User: How does this antibody Fv sit on its target, a DUF5615 domain-containing protein from the Terrabacteria group?

Starting design: VH: QVQLVQSGAEVKKPGASVKVSCKASGYTSFIYLINWMRQAPGQGLEWMGWILNRSGITTYADKFQGRVTFTLDTSISTAYMELSRLRSDDTAVYYCARARLGQPLLFEYWGQGTLVTVSS VL: DVVMTQSPLSLPVTLGQPASISCRSSQSLLHSNGVTYLHWYLQKPGQSPQLLIYLVSNRASGVPDRFSGSGSGTDFTLKISRVEAEDVGVYYCMQGLQVPATFGQGTKLEIK

Target: MTRDNHEFTALYIKLYFDEDVSRKIMVNLRNRGYNVLHACEAEMLEKEDHEQLEFAIGQGRTVVTHNRDDFKELHKQYLDSERGHYGIIIAKRRRDNEIVIAKLLDLLNKVTASEIKSQLRYL

Structure prediction before any mutation:
């Protein structure tokens, strides 16, 4: 069973950070062993929010974004069309990256991938 | 501090079963996996499988499929490993180890081990 | 299954001298997410294993900085810059890329 097997991927959240989220947060979580990918690494900088969400869906990843209004609207549109996603996390923009890191770590240790599927969560 | 405390040593005859307990202390609000490994005398480590502490979802190594069962008693934060139809080459120290939900095969904390001796 | 091969299997070292342990996997441990799933454990005499290095090069909490890990793909190295008496034990590499998790045979480090 590889890490891409459905049984394996249903256990833990895999994150995708859009361009607004600090790369330093991504690096910190990756150094702690979490599965994270940033838009800069996927060559997705300057892509539209819809394209970011579709890329994350193709990867089976939960989006992390500071862009509340656009992703809240996308979430509604996907629910209305019965199209699923692997979760959207709207993190409040903060001066101190450590606050966002702590909130993400708490979520990652309390919520499974299956529990966040097609959900919108605020940090 | 996270601690995993296992049940005491066992002596069994071939054909019997053994049930080893692994009690977790410390954090109880986190979702984690209890992994089981064994180490035969003078030998290396062998992974047996895991159980998810919330839902009880299990994965067993193919070698042990059909002989091993993992269970939970969440009320006392305890995981169990039961190995049936024991044979002499099942003699080993059995370890539980805890992995974070996002790191299912990264064993951060280990129990002290439980020696199971299978002899006729 | 991914086969993990360690060398040497026995490593006698003089106190204060460096030590190096090699680990080789039968396939790449690099996942498409950019993470390499290689971990090191130390089992001191009479004790259970303890996490030493995770994800190739990250020291676990409480691990002295004389321990370092490196490598990529299929080839990995654990180094101890200056061996101390407390470093005695058996060192295991392990792949965490896929089930079943698999360990190297172990390298027994002992003081000459």
């Amino acid at each position: 069973m590889t890490r891409d097997n459905h049984e394996f991927t249903a256990l833990y959240i895999k994150l995708y950070f859009d361009e607004d989220v600090s790369r330093k947060i991504m690096v910190n979580l990756r150094n702690r062993g979490y599965n994270v990918l940033h838009a800069c690494e996927a060559e997705m900088l300057e892509k539209e929010d819809h394209e970011q969400l579709e890329f994350a869906i193709g990867q089976g990843r939960t989006v992390v974004t500071h862009n509340r209004d656009d992703f809240k609207e996308l979430h509604k549109q996907y629910l209305d069309s019965e199209r699923g996603h692997y979760g959207i996390i709207i993190a409040k923009r903060r001066r101190d990256n450590e606050i966002v890191i702590a909130k993400l770590l708490d979520l990652l240790n309390k919520v499974t991938a299956s529990e966040i599927k097609s959900q919108l969560r605020y940090l | 501090q996270v601690q995993l405390v296992q049940s005491g040593a066992e002596v069994k005859k071939p054909g019997a079963s053994v049930k080893v307990s692994c009690k977790a202390s410390g954090y109880t609000s986190f979702i984690y996996l209890i992994n089981w490994m064994r180490q035969a005398p003078g030998q290396g480590l062998e992974w047996m499988g895991w159980i998810l502490n919330r839902s009880g979802i299990t994965t067993y190594a193919d070698k042990f499929q059909g002989r091993v069962t993992f269970t939970l008693d969440t009320s006392i934060s305890t995981a169990y490993m039961e190995l049936s139809r024991l044979r002499s080459d099942d003699t080993a120290v059995y370890y539980c180890a805890r992995a974070r939900l996002g790191q299912p095969l990264l064993f951060e904390y280990w129990g002290q081990g439980t020696l199971v001796t299978v002899s006729s | 299954d991914v086969v993990m091969t360690q060398s040497p299997l026995s490593l006698p070292v003089t106190l204060g001298q460096p030590a190096s342990i090699s680990c080789r996997s039968s396939q790449s441990l690099l996942h498409s997410n950019g993470v390499t799933y290689l971990h090191w454990y130390l089992q001191k005499p009479g004790q259970s294993p303890q996490l030493l290095i995770y994800l190739v090069s990250n020291r676990a909490s409480g691990v002295p900085d004389r321990f370092s890990g490196s490598g990529s793909g299929t080839d990995f190295t654990l180094k101890i810059s200056r061996v101390e008496a407390e470093d005695v034990g058996v060192y295991y590499c392990m792949q965490g890329l896929q089930v079943p998790a698999t360990f190297g045979q172990g390298t027994k480090l002992e003081i000459k």

Advisor: All structures and outcomes here are computed predictions, not measurements. Numbering runs sequentially along each chain.

Heavy-chain W50, L52, L101, P104 and L105, with light-chain V99, cover a hydrophobic patch at target F8 and L11. Heavy-chain F30 and I31 lie along target N109 to V111, and heavy-chain R54 pairs with target E115. The light chain mostly meets the target's N-terminus.

User: What does heavy-chain L33I/G102H do?

Advisor: L33 grazes target L11, and G102, in CDR-H3, hardly reaches target Y12, G33 and Y34. The mutant ranks better and becomes the running best. I33 makes no lasting contact, while H102 packs against target Y12, I13, Y34 and L108 and hydrogen-bonds to the L108 backbone. Filling that pocket probably outweighs contacts lost elsewhere, though the mutations are not separated here.

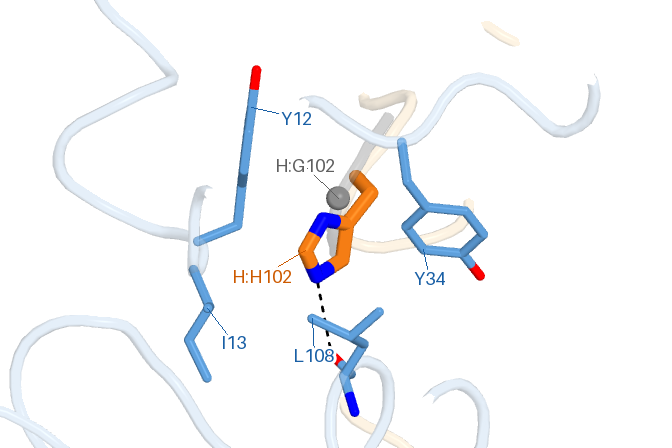
Heavy-chain G102H, with the old residue gray, the new orange, and target Y12, I13, Y34 and L108 blue. Each close-up shows one of several predicted models, with close polar atoms joined by dashes; some don't hold up in repeat predictions, and the text doesn't count them.

User: And heavy-chain H102R with light-chain Y37F?

Advisor: H102 occupies that pocket, and Y37 brushes target G33. Predicted binding is much weaker, with no reliable pose. Arginine may fit poorly where a compact ring sat, but the lost tyrosine hydroxyl could also matter.

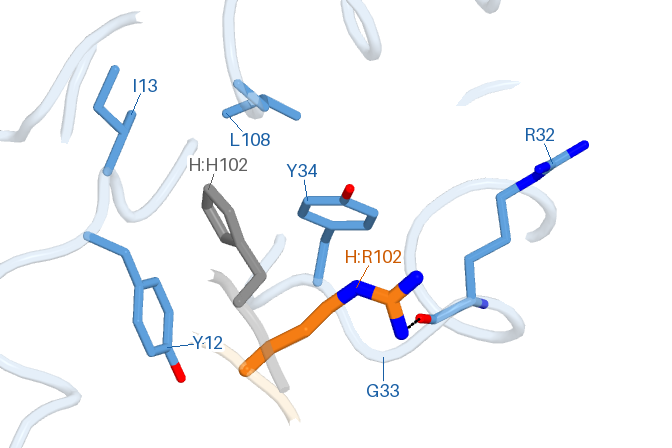
Heavy-chain H102R near target Y12, I13, Y34 and L108.

User: What about heavy-chain S29F/P104V?

Advisor: S29 skims target K110, and P104 rests on target F8. The calculation strongly disfavors the pair and cannot place the antibody confidently. Proline may hold CDR-H3 in shape, or phenylalanine may crowd CDR-H1.

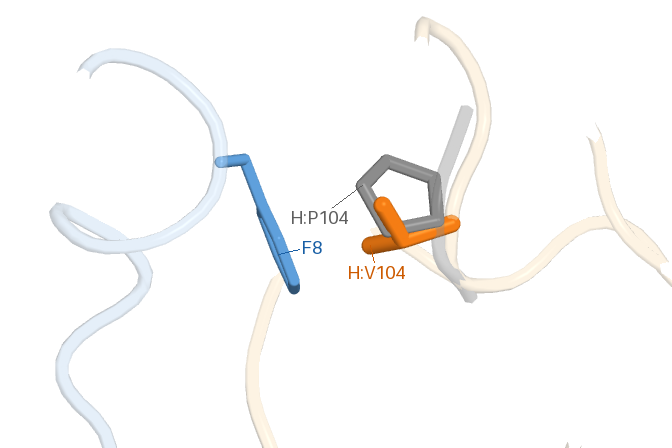
Heavy-chain P104V beside target F8.

User: Heavy-chain L101D with light-chain P100S?

Advisor: L101 lies against target L11 and Y12, while P100 has no stable partner. This mutant ranks far worse, and its pose is uncertain. Burying a charge against hydrophobic residues is a likely cost, and losing proline may loosen CDR-L3.

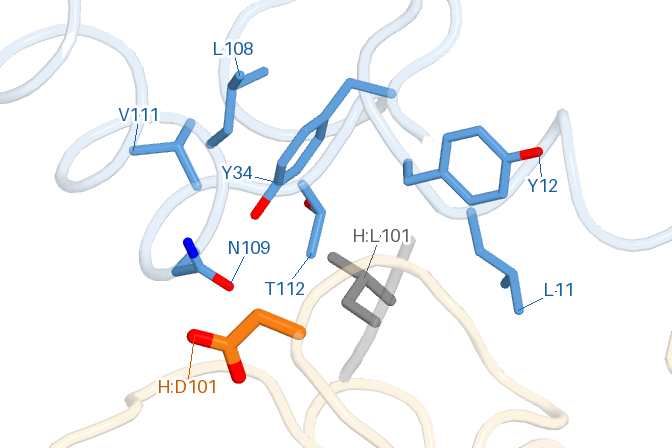
Heavy-chain L101D, laid onto the earlier pose, near target L11 and Y12.

User: How about heavy-chain L101Y with light-chain Q98N?

Advisor: L101 covers target L11 and Y12, and Q98 touches target D4. A much weaker binder is expected, with no dependable geometry. Tyrosine may be too large for the leucine's space, although the shorter light-chain residue could contribute.

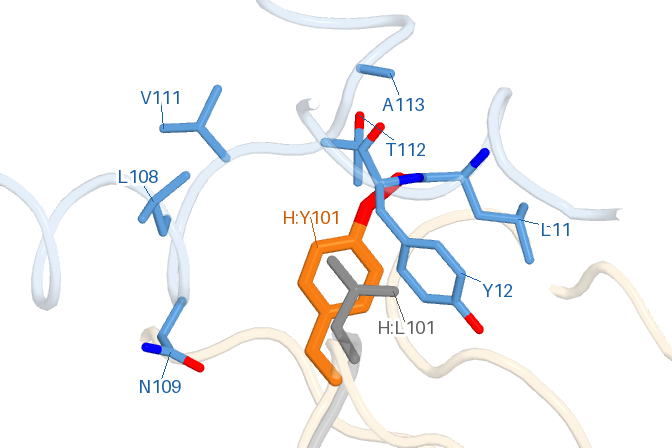
Heavy-chain L101Y among target L11, Y12, L108 and T112.

User: What happens with heavy-chain F30A and light-chain V99Y?

Advisor: F30 leans on target N109 and K110, and V99 grazes target R3, D4 and F8. The ranking is essentially unchanged, so the running best stays. In a shifted pose, A30 retains target N109, Y99 reaches target M1 and R3, and heavy-chain Y27 meets target D106, N109 and K110. These gains may offset losses that include the heavy-chain H102 hydrogen bond.

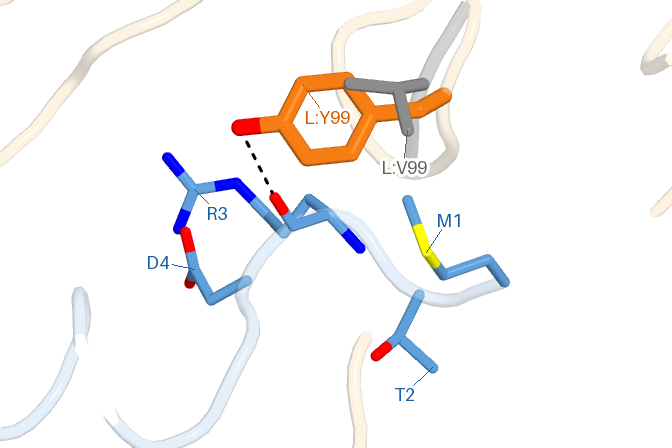
Light-chain V99Y near target M1 and R3, with the old binder laid onto the new pose.

User: And heavy-chain F30V/H102G?

Advisor: F30 covers target N109 and K110, and H102 fills the pocket by target Y12. The pair is predicted to weaken binding sharply, leaving no trustworthy pose. Glycine presumably empties the pocket, though valine's share is unknown.

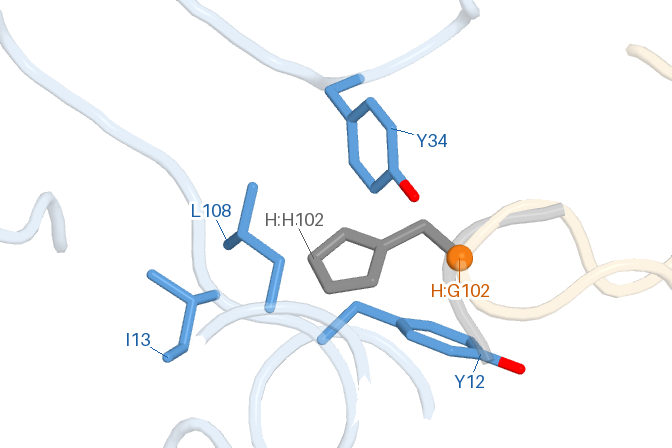
Heavy-chain H102G with target Y12, I13, Y34 and L108.

User: What does heavy-chain R54L do?

Advisor: R54, in CDR-H2, forms a salt bridge with target E115 and a hydrogen bond to the target K110 backbone. This mutation alone ranks far worse, and no clear pose emerges. Leucine's side chain can make neither interaction, which likely explains the drop.

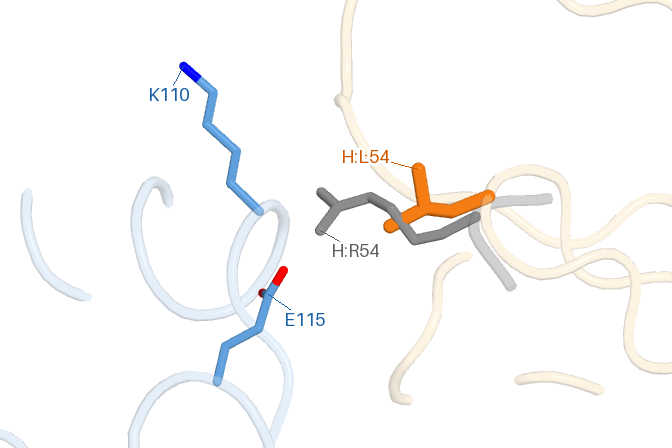
Heavy-chain R54L beside target K110 and E115.

User: And heavy-chain L52M?

Advisor: In the running best, L52 has no consistent target contact. The mutation is predicted to strengthen binding and is carried forward. M52 reaches target L11 and T112, probably because its longer, flexible side chain spans a gap. Light-chain Q98 loses target D4.

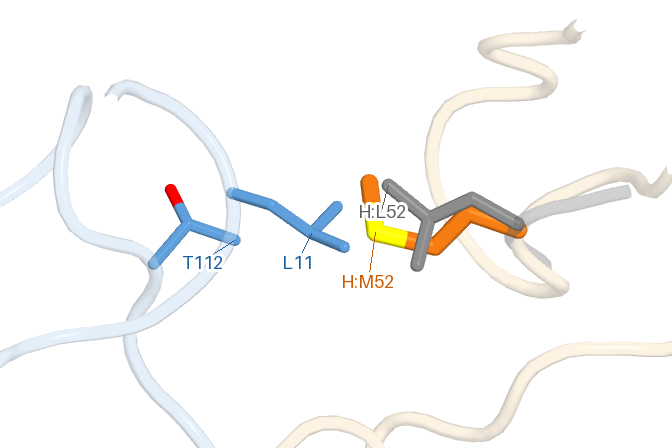
Heavy-chain L52M beside target L11 and T112.

User: What about heavy-chain S29D/P104W?

Advisor: S29 brushes target K110, and P104 sits on target F8 and L11. The calculation disfavors this mutant. D29 gains a salt bridge with target K110 and W104 adds target Y12, but the pose moves. Heavy-chain L101 loses target L11 and Y12, and heavy-chain M52 loses target T112, suggesting that the bulky ring displaces useful packing.

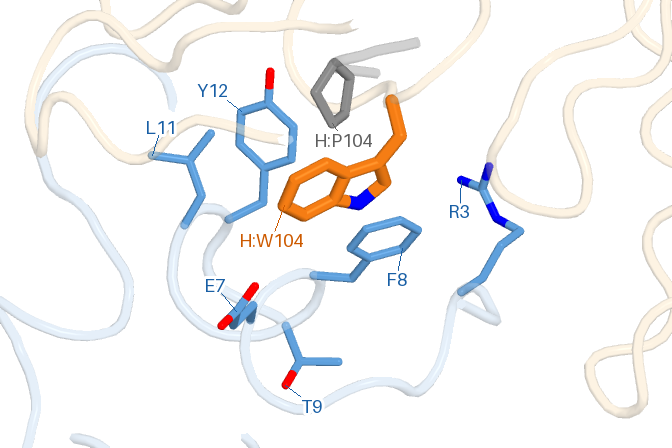
Heavy-chain P104W with target F8, L11 and Y12.

User: Heavy-chain F30T with light-chain Y37M?

Advisor: F30 rests against target N109 and K110, while Y37 now lacks a regular partner. Expected binding is far weaker, and the placement is unresolved. Removing these aromatic rings may cost both interface packing and internal loop support.

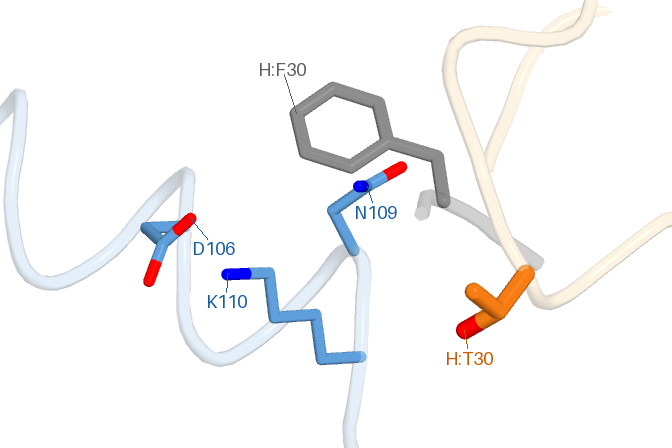
Heavy-chain F30T near target D106, N109 and K110.

User: How about heavy-chain F30D with light-chain V99E?

Advisor: F30 meets target N109 and K110, and V99 now packs against target F8. The mutant ranks far worse. The antibody shifts: D30 forms a salt bridge with target K110, E99 only skims target R3, N5 and F8, and heavy-chain L105 leaves target F8. An exposed charge pair probably cannot repay the lost hydrophobic packing.

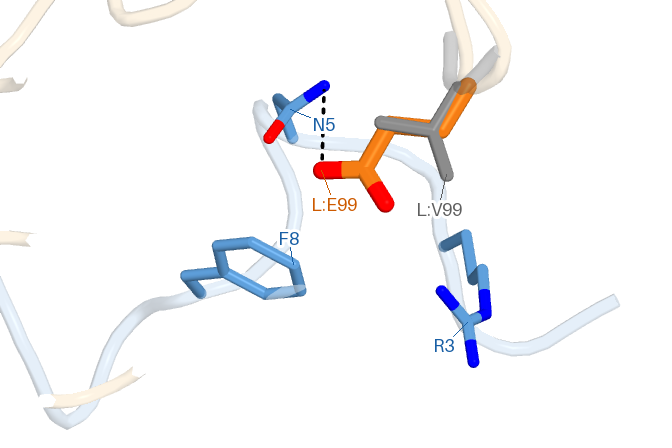
Light-chain V99E near target R3, N5 and F8, with the old binder laid onto the new pose.

User: And heavy-chain H102M with light-chain S28L?

Advisor: H102 sits in its pocket, bonded to the target L108 backbone, while S28 makes no persistent contact. The pair is heavily disfavored by the calculation, with no credible pose. Methionine lacks histidine's ring and hydrogen-bond donor, a plausible cause, though S28L is not tested alone.

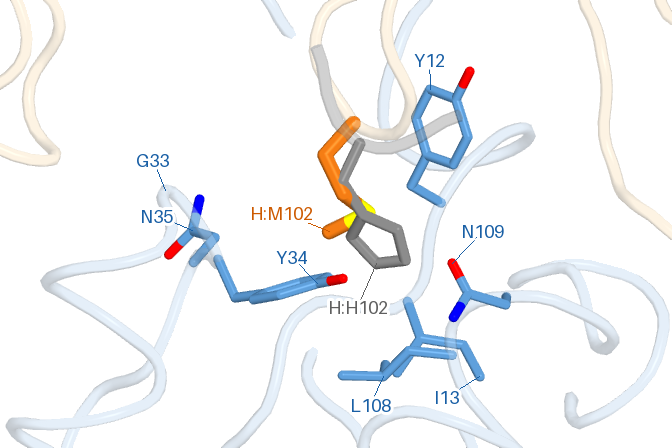
Heavy-chain H102M among target Y12, I13, Y34 and L108.

User: What does heavy-chain I33L/S55D do?

Advisor: Neither I33 nor S55 steadily touches the target. The mutant is expected to be a stronger binder and becomes the running best. The restored L33 packs against target L11, and heavy-chain T59 gains target E7. Leucine's shape may suit the patch better. D55 lies near the like-charged target E115, so its contacts do not explain the gain.

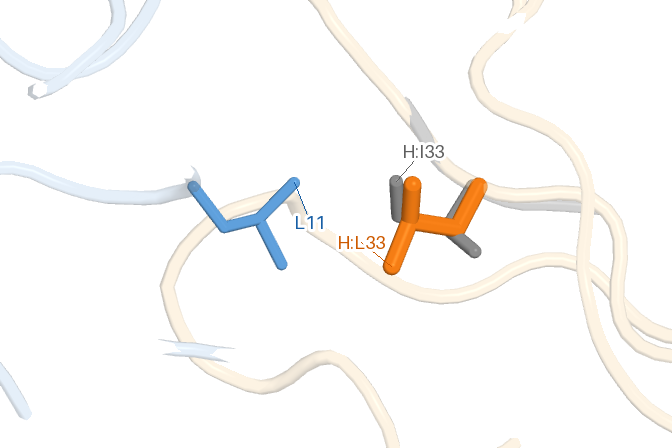
Heavy-chain I33L beside target L11.

User: Heavy-chain Q103N with light-chain H31Y?

Advisor: Q103 hydrogen-bonds to the target G33 backbone, and H31 packs against and hydrogen-bonds to target D4. This mutant ranks worse. Both bonds disappear, Y31 merely grazes target N35, and heavy-chain M52 loses target T112. Asparagine is probably too short, and tyrosine may be too large to replace histidine.

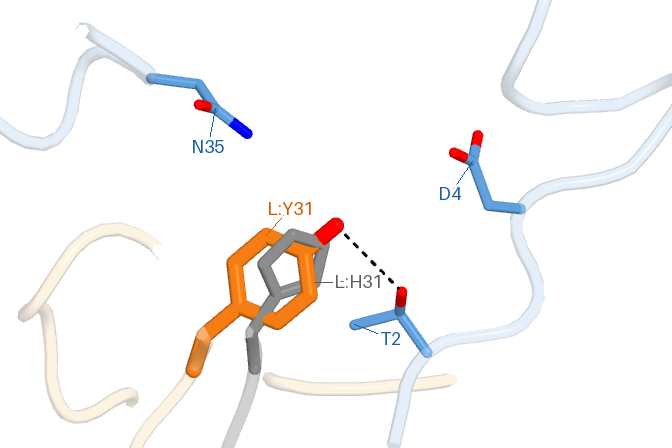
Light-chain H31Y near target T2, D4 and N35.

User: What about heavy-chain N53E/H102G?

Advisor: N53 has no settled contact, while H102 engages target Y12, I13, Y34 and L108. Predicted binding falls steeply, and the pose is unreliable. An emptied pocket is again the likely cause, though the added charge may contribute.

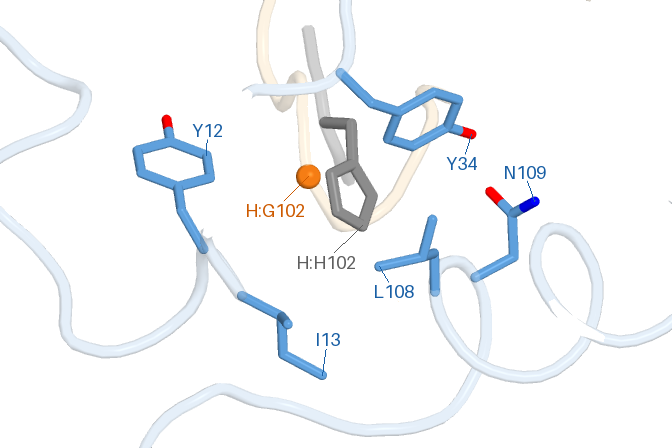
Heavy-chain H102G near target Y12, I13, Y34, L108 and N109.

User: And heavy-chain L101Q?

Advisor: L101 packs against target L11 and Y12. The calculation strongly disfavors the mutation. Q101 instead hydrogen-bonds to target N109, and the pose shifts, separating heavy-chain M52, T59 and H102 from target T112, E7 and I13, respectively. A polar amide appears to be a poor substitute on this hydrophobic surface.

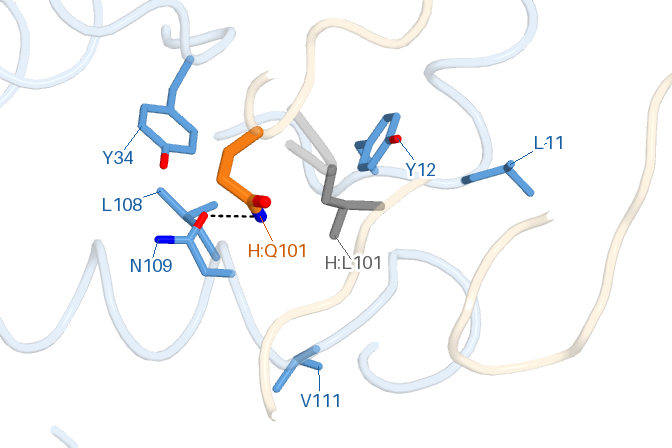
Heavy-chain L101Q with target L11, Y12 and N109.

User: Which design ranks best overall?

Advisor: The one carrying heavy-chain L52M/S55D/G102H, which ranks far better than the start and has a confidently predicted interface.

Final design: VH: QVQLVQSGAEVKKPGASVKVSCKASGYTSFIYLINWMRQAPGQGLEWMGWIMNRDGITTYADKFQGRVTFTLDTSISTAYMELSRLRSDDTAVYYCARARLHQPLLFEYWGQGTLVTVSS VL: DVVMTQSPLSLPVTLGQPASISCRSSQSLLHSNGVTYLHWYLQKPGQSPQLLIYLVSNRASGVPDRFSGSGSGTDFTLKISRVEAEDVGVYYCMQGLQVPATFGQGTKLEIK

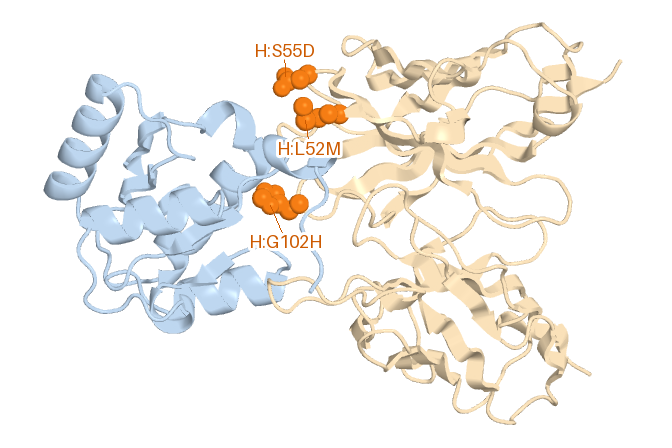
The final complex, with the target pale blue, the binder pale orange and side chains that differ from the start as orange spheres.

User: What does this target want from a binder?

Advisor: The predictions favor heavy-chain H102 in the pocket formed by target Y12, I13, Y34 and L108, where it both packs and hydrogen-bonds. They favor well-fitted hydrophobic cover over target F8, L11 and T112, from heavy-chain L33, W50, M52, L101, P104 and L105 and light-chain V99. Around that core, they prefer positive heavy-chain R54 facing target E115, and hydrogen bonds from heavy-chain Q103 and light-chain H31. Aromatic heavy-chain F30 is the safer choice against target N109 and K110, although alanine is tolerated in one pairing.

Single mutations argue most clearly against replacing heavy-chain R54 with a nonpolar residue or making heavy-chain L101 polar. With less certainty, the paired mutants argue against replacing heavy-chain H102 or P104, enlarging heavy-chain L101, or trading hydrophobic packing for a salt bridge at the rim.